User: The target is a VbhA antitoxin domain-containing protein from Pseudomonas.

Target sequence: MRVLSPHITIDQALEALEHPGSRDIDDSLANGLLVRLFTAGDITVEEFHHYSARLLKISRKRKELS

Starting antibody Fv: VH: EVQLVESGGGLVQPGGSLRLSCAASGYTISSHLVNWVRQAPGKGLEWVGWIYAKYDDTTYAADFKRRFTFSLDTSKSTAYLQMNSLRAEDTAVYYCAKESSVKNRPTGYFDVWGQGTLVTVSS VL: DIQMTQSPSSLSASVGDRVTITCSASQDIYNILNWYQQKPGKAPKVLIYFANRLESGVPSRFSGSGSGTDFTLTISSLQPEDFATYYCQQFYSPLTTFGQGTKVEIK

Predicted structure:
């Protein structure tokens, strides 16, 4: 069994947040994933900022709609 | 060696506009975030935002979103900060800065800064 | 936005003193915090990254500690070249922010 790339894992986590059944804790889990991958060196600082900005936009949109 | 050089600062009246330049050498500017940081005389550091060409990404601190615009000309290895509707409180030294980025190694501090360019907004 | 509050805003100290500067975040930022030193007329220079990692070439008298919301920069024995202003910076958020600064002055 092959390990998914960090980018695929992040994309899946971010897409899951846009699902109607997503929960507020899922934002925290997505944040934790980004931090773990970044601190492990699996993504660059540029990628960390890019994904973190995407997460922030998704989180703001979810709060507006809830 | 990696260098950043800001230019374009000067004296401008309130309500005016000014474009700052950040010329990069020694690395590929489009592969890294270009951060802008300002410092009013005698005051602390204030992050303005960043531009990242790879994803056509910009992020601005809330106070600057409507008045400041980043752009990048990769053929000139130069980032730009367009400032509009300037106010006296925009008087500051403006820096551009590169984040440290080392493959497979977590970094993320600003490792290379320009010398800064002074913007003075005064009647 | 994540607010970073430094304490004290300024202090006076003598060469050889132990100096402690604190930085508090308005929310959990894990260990994603940097410390910079800035001398007048110069751009800032990083000392510590990821809360407690010493940058290459920085003297070992500088150390950092903390995680979550409360962070400390320590200078174990202040030297003449250490009189400067110190800033913390969180970069956990894409909206990175600096603390307001701590000016360390000669007594």
């Amino acid at each position: 069994m092959r390990v998914l790339s960090p980018h695929i894992t992040i994309d899946q986590a971010l897409e899951a947040l846009e699902h109607p059944g997503s929960r507020d804790i899922d934002d925290s889990l997505a944040n934790g994933l980004l931090v773990r991958l970044f601190t492990a060196g699996d993504i660059t600082v540029e990628e960390f900022h890019h994904y973190s900005a995407r997460l922030l936009k998704i989180s703001r949109k979810r709060k507006e709609l809830s | 060696e990696v260098q950043l050089v800001e230019s374009g600062g000067g004296l401008v009246q309130p309500g005016g506009s000014l474009r700052l330049s950040c010329a990069a050498s020694g690395y590929t500017i489009s592969s890294h975030l270009v951060n802008w940081v300002r410092q009013a005389p005698g005051k602390g550091l204030e992050w303005v935002g960043w531009i990242y060409a790879k994803y056509d990404d910009t992020t601005y601190a809330a106070d600057f979103k409507r008045r400041f615009t980043f752009s990048l000309d990769t053929s000139k290895s130069t980032a730009y900060l367009q400032m509009n509707s300037l106010r006296a409180e925009d008087t500051a030294v403006y820096y551009c800065a590169k984040e440290s980025s080392v493959k497979n190694r977590p970094t993320g501090y600003f490792d290379v800064w320009g010398q800064g360019t002074l913007v003075t907004v005064s009647s | 936005d994540i607010q970073m509050t430094q304490s004290p805003s300024s202090l006076s100290a003598s060469v050889g003193d132990r100096v402690t500067i604190t930085c508090s975040a308005s929310q959990d930022i894990y260990n994603i915090l940097n410390w910079y030193q800035q001398k007048p007329g110069k751009a800032p220079k990083v000392l510590i990254y990821f809360a407690n990692r010493l940058e290459s070439g920085v003297p070992s008298r500088f150390s950092g500690s903390g995680s979550g919301t409360d962070f400390t920069l320590t200078i174990s024995s202040l030297q003449p070249e250490d009189f400067a202003t110190y800033y913390c910076q969180q970069f956990y958020s894409p909206l990175t922010t600096f603390g307001q600064g701590t000016k360390v002055e000669i007594k």

Expert: Every structure and binding effect here is a model prediction, not an experimental finding.

User: I number each chain sequentially, with H: for heavy, L: for light and no prefix for the target. The starting design is the template. H:Y55 rests against H50, and L:F50 against F38 and T39. Would H:Y55T with L:F50V help or hurt the interaction?

Expert: Hurt, and badly, the predictions say. The variant cannot be placed on the target with confidence. Both edits swap a broad ring for a short branched side chain that probably cannot reach as far, though their effects cannot be separated.

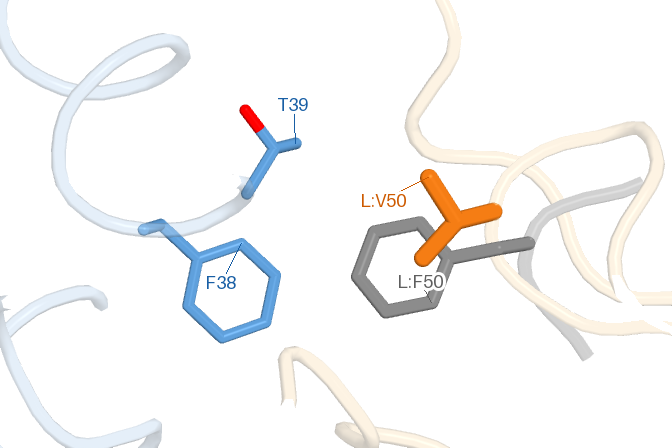
L:F50V beside F38 and T39, with the old side chain gray, the new one orange and target residues blue. The close-ups each come from a single predicted structure, whose polar contacts are dashed; the text follows the consensus of the predictions, so the two can differ.

User: L:Y92 touches V35, and L:P94 lies against S52, A53 and L56. Weaker or stronger with L:Y92Q and L:P94R?

Expert: Much weaker, as modelled, with no reliable binding mode. Glutamine offers V35 less nonpolar surface, while arginine brings length and charge to a largely nonpolar patch. Either could be responsible.

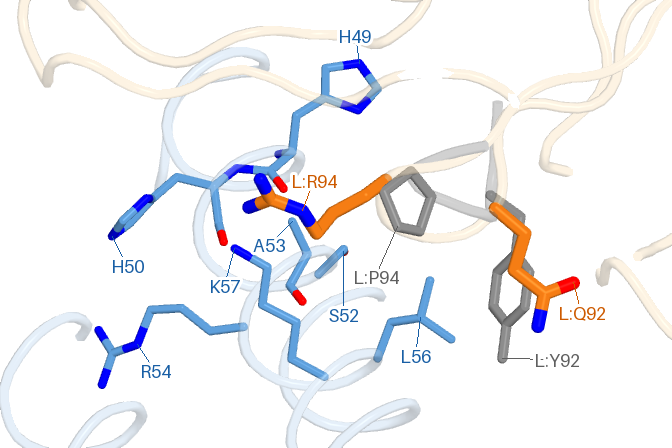
L:P94R and L:Y92Q laid onto the earlier design's pose, near S52, A53 and L56.

User: H:K54 only grazes E47. Can I order H:K54S without worrying about losing binding?

Expert: No, predicted binding drops, and the placement becomes uncertain. Serine lacks lysine's reach and positive charge, so attraction to the acidic E47 may matter more than the light contact suggests.

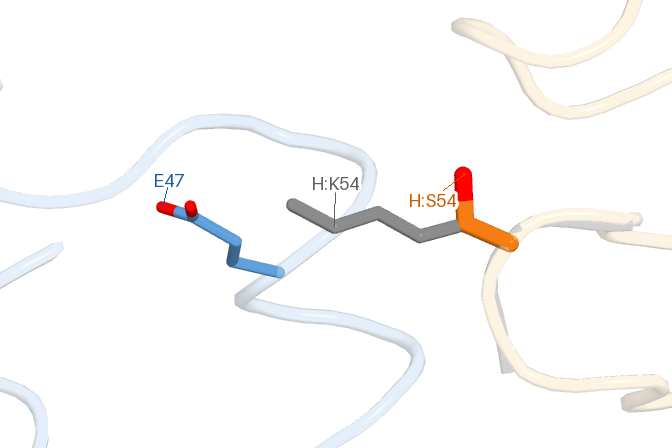
H:K54S near E47.

User: H:N104 brushes G41, and H:T107 brushes F38 and V45. Would you keep or drop a variant with H:N104I and H:T107V?

Expert: Drop it; computed binding suffers. H:I104 finds no lasting contact, and H:V107 only skims V45. L:I32 picks up F38, while L:F91 shifts from F38 to V45. The edits seem to add hydrophobic surface that the target does little to bury.

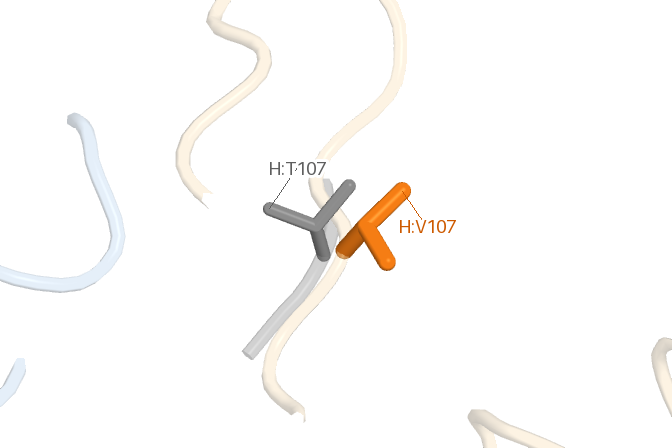
H:T107V, with no target residue close enough to be drawn.

User: H:R105 makes a glancing contact with G41. Does H:R105N leave affinity intact?

Expert: Predicted affinity actually increases, and this variant becomes the template. H:N105 has no persistent contact with the target, so the contacts do not explain the gain.

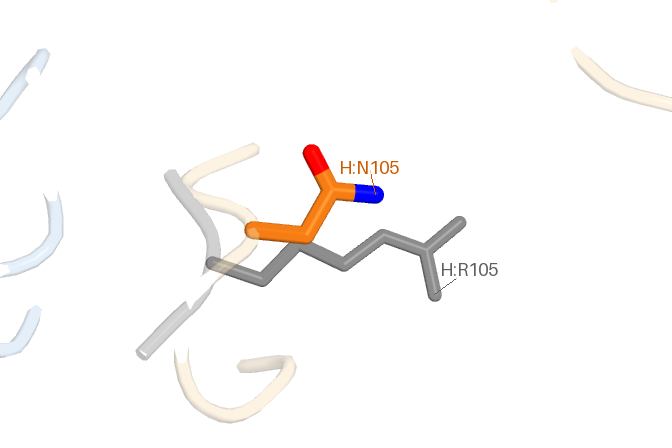
H:R105N, with no target residue within drawing range.

User: H:H32 hydrogen-bonds to E46. L:Y92 now hydrogen-bonds to N31 and rests against N31 and V35. Would H:H32Y with L:Y92W help or hurt?

Expert: Hurt, by a large predicted margin, and no dependable pose emerges. Both replacements are bigger and move or remove a hydrogen-bonding group. One or both sites may need a more exact fit than just any aromatic ring provides.

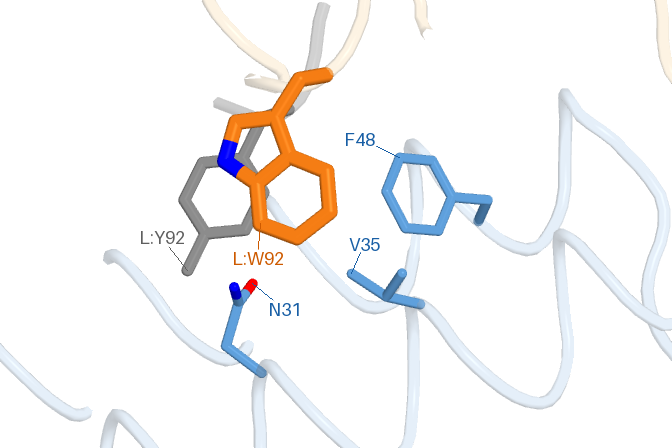
L:Y92W near N31, V35 and F48.

User: H:Y55 sits against H50. Weaker or stronger with H:Y55K alone?

Expert: Weaker in the model. Lysine still reaches H50, but L:P94 loses touch with L56. A flexible chain probably supports the histidine less well than a flat ring does.

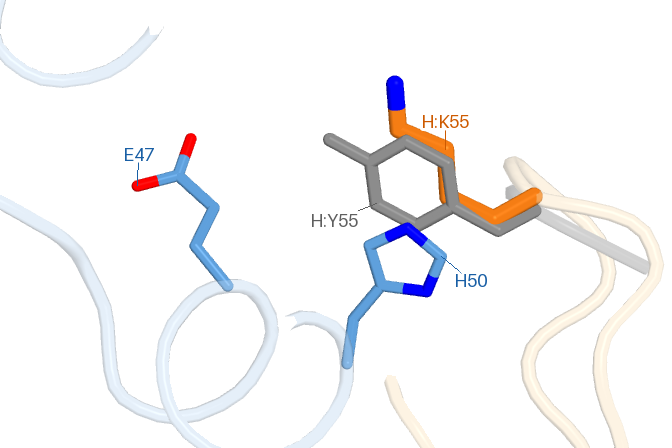
H:Y55K near E47 and H50.

User: H:E99 contacts V45 and H49 and hydrogen-bonds to the latter, while L:Y30 leans on V35. Can I order H:E99I with L:Y30R without worrying about binding?

Expert: Yes, binding is expected to improve, and both edits enter the template. H:I99 keeps V45 but gives up H49, and L:R30 only grazes V35. Fewer contacts hardly explain a gain. One possibility is that removing a negative charge beside the nonpolar V45 and acidic E46 outweighs the lost hydrogen bond, but neither edit is tested alone.

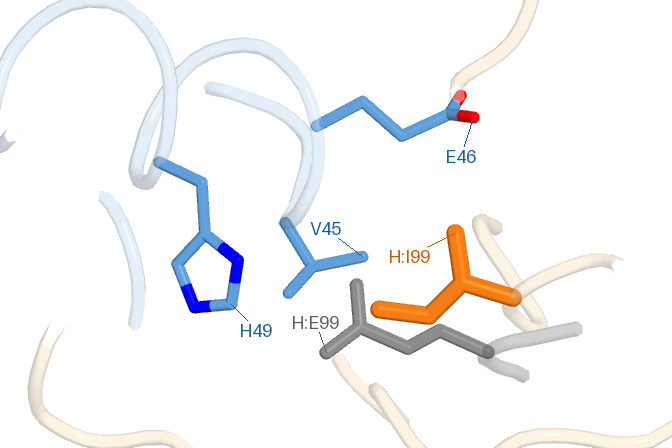
H:E99I near V45, E46 and H49.

User: H:I99 touches V45, and L:T96 has no consistent target contact. Keep or drop H:I99P with L:T96Y?

Expert: Either way; predicted binding hardly shifts, so the template stays. H:P99 holds on to V45, L:Y96 lies against H49 and hydrogen-bonds to it, and L:F50 gains T39. However, H:Y52 loses H50, and the template's salt bridge between H:K54 and E47 disappears. The gains and losses may cancel.

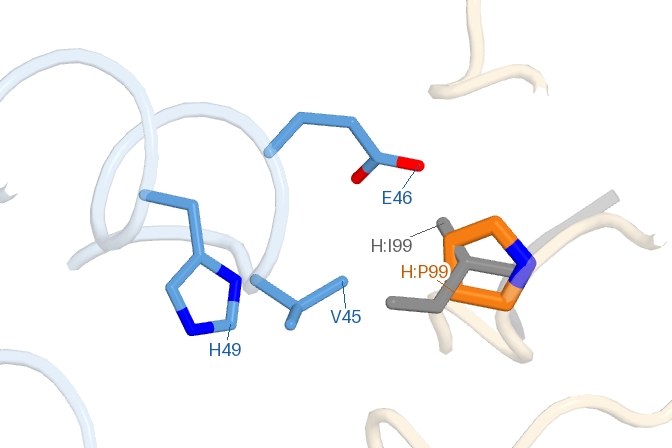
H:I99P near V45, E46 and H49.

User: H:Y55 contacts H50, and H:S101 hydrogen-bonds to E46. Does H:Y55L with H:S101N leave affinity intact?

Expert: No, computed affinity drops sharply. H:L55 still meets H50, and H:N101 both bonds to E46 and presses against it. H:L33 gains H49 and H:P106 gains G41, but H:K54 loses its salt bridge and L:P94 loses H49. Losing the tyrosine ring is a plausible cause, though the larger asparagine could contribute.

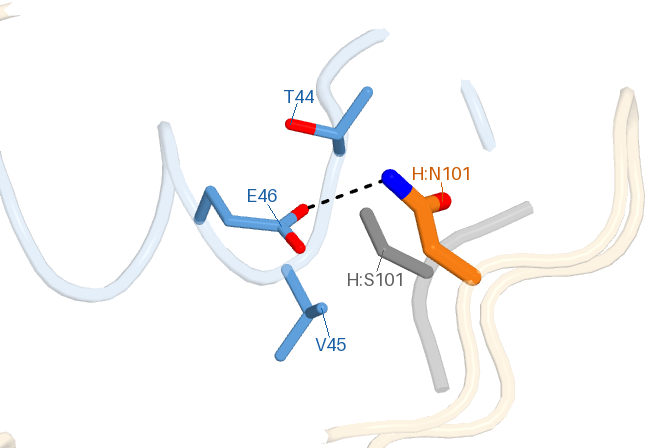
H:S101N near T44, V45 and E46.

User: L:F50 rests on F38, L:P94 on H49, S52, A53 and L56, and L:L95 on L56. Would L:F50P, L:P94F and L:L95F together help or hurt?

Expert: The prediction is that they hurt severely, leaving no trustworthy pose. Proline removes the ring facing F38 and may distort its loop, while the new phenylalanines may crowd the target helix. No single edit can be blamed.

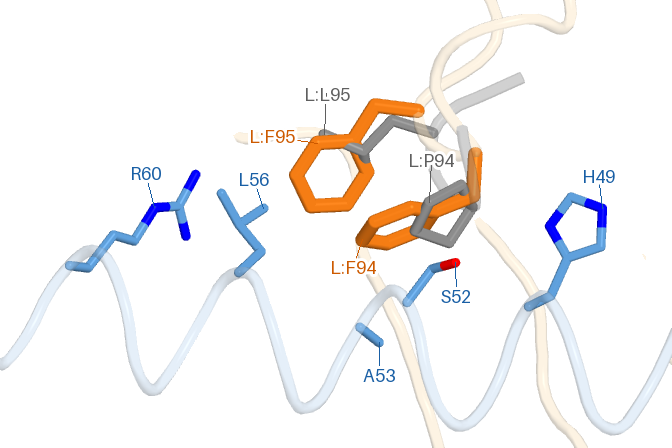
L:P94F and L:L95F near H49, S52, A53, L56 and R60.

User: H:L33 lies against E46, and H:Y55 against H50. Weaker or stronger with H:L33V and H:Y55L?

Expert: Far weaker, as computed. Both new residues keep their partners and H:P106 gains G41, but H:Y52 loses H50 and the H:K54 salt bridge breaks again. Both variants containing H:Y55L lose that bridge, hinting that the tyrosine helps position this loop, though leucine is never tested alone.

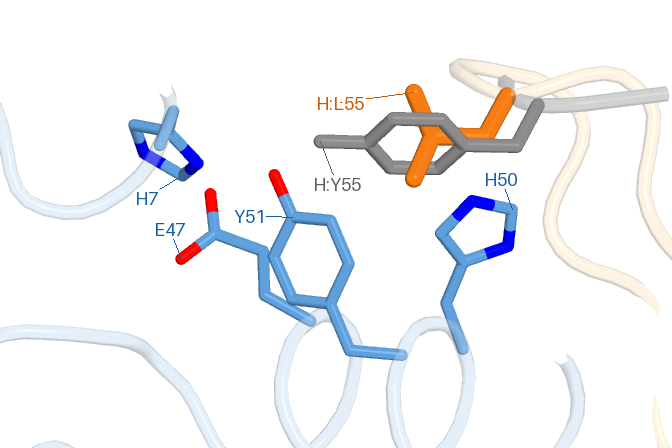
H:Y55L near H7, E47, H50 and Y51.

User: H:S31 just brushes E46. L:F91 touches F38 and V45 and makes a backbone hydrogen bond to H49. Can I order H:S31K with L:F91S without worrying about binding?

Expert: Yes, modelled binding holds about steady, and the template is unchanged. H:K31 still only skims E46. L:S91 loses the ring's contacts but keeps the backbone bond, which needs no particular side chain. L:I32 gains F48, L:F50 trades F38 for T39, and H:K54 loses its salt bridge. The ring may be dispensable, or the added lysine may offset its loss.

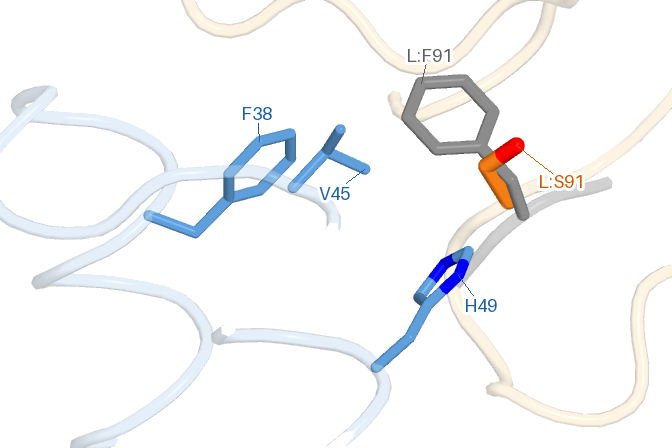
L:F91S near F38, V45 and H49.

User: H:Y55 still rests on H50. On the current template, would you keep H:Y55K or drop it?

Expert: Drop it; predicted binding suffers heavily, more than when this edit is made on the earlier template. This time the variant has no convincing placement. The result again suggests that H50 is best met by a ring.

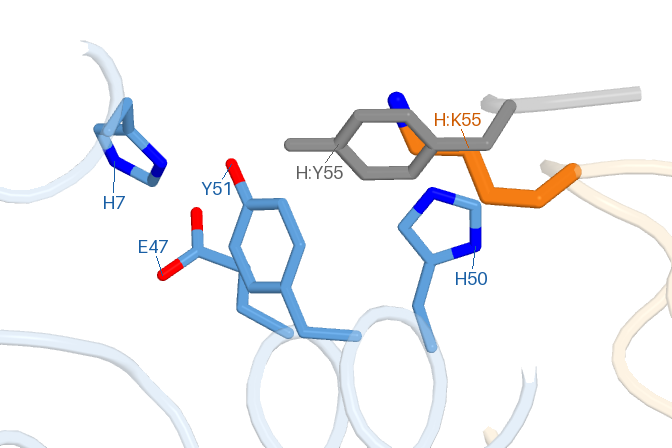
H:Y55K with H7, E47, H50 and Y51.

User: H:I99 contacts V45, H:N104 grazes G41, and L:I32 touches F38. Do H:I99P, H:N104G and L:I32F leave affinity intact?

Expert: Affinity is predicted to rise, and all three join the template. H:P99 touches V45 and E46, and H:G104 forms a backbone-to-backbone hydrogen bond with G41. L:F32 spreads across V35, F38, T39 and F48, while L:F91 lets go of V45. Glycine probably lets the loop approach more closely, and phenylalanine seems to fill a largely hydrophobic patch better than isoleucine. The credit cannot be divided among them.

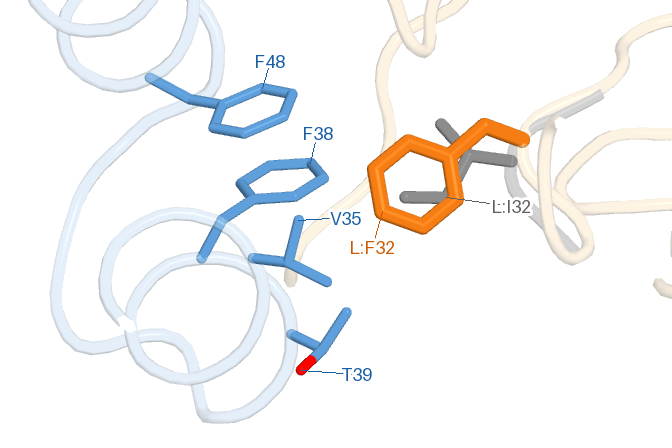
L:I32F near V35, F38, T39 and F48.

User: Which design is best overall?

Expert: That latest variant, which carries H:E99P, H:N104G, H:R105N, L:Y30R and L:I32F relative to the start. Its predicted binding is far better than the starting design's, and its interface is modelled with confidence.

Final sequence: VH: EVQLVESGGGLVQPGGSLRLSCAASGYTISSHLVNWVRQAPGKGLEWVGWIYAKYDDTTYAADFKRRFTFSLDTSKSTAYLQMNSLRAEDTAVYYCAKPSSVKGNPTGYFDVWGQGTLVTVSS VL: DIQMTQSPSSLSASVGDRVTITCSASQDIRNFLNWYQQKPGKAPKVLIYFANRLESGVPSRFSGSGSGTDFTLTISSLQPEDFATYYCQQFYSPLTTFGQGTKVEIK

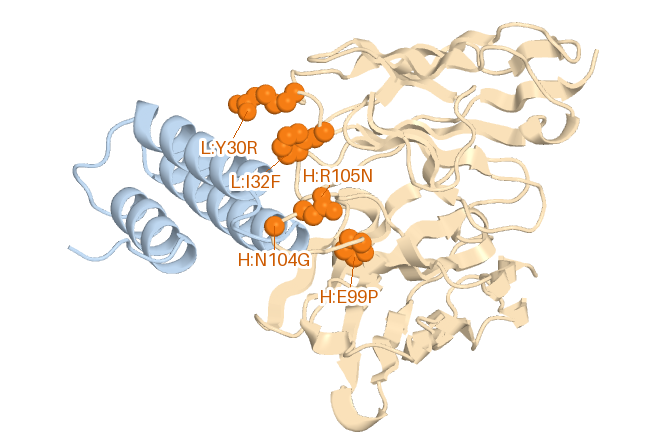
The final complex, with the target pale blue, the binder pale orange and side chains that differ from the start as orange spheres.

User: What does this target want from a binder?

Expert: The predictions favor nonpolar cover over V35, F38, T39 and F48, supplied by the rings of L:F32, L:F50, L:Y92 and H:P106. L:Y92 also hydrogen-bonds to N31. Near V45, they lean toward an uncharged isoleucine or proline at H:99, and near G41 toward a glycine at H:104 that can pair backbones. Asparagine beats arginine at H:105, for unclear reasons.

On the acidic stretch, they favor hydrogen bonds to E46 from H:H32 and H:S101, and a positive charge at H:K54 for E47. H50 is best served by the ring of H:Y55, alongside H:Y52 and H:D57, which also pairs with K57. H:W50 and the compact L:P94 cover the helix around H49 and A53.

The clearest edits to avoid are H:Y55K and H:K54S, each of which lowers predicted binding on its own. Other replacements of H:Y55, bulky residues at L:94, replacements of L:F50 or L:Y92, and extra hydrophobicity at H:104 and H:107 also fare poorly, although that evidence comes from combined edits.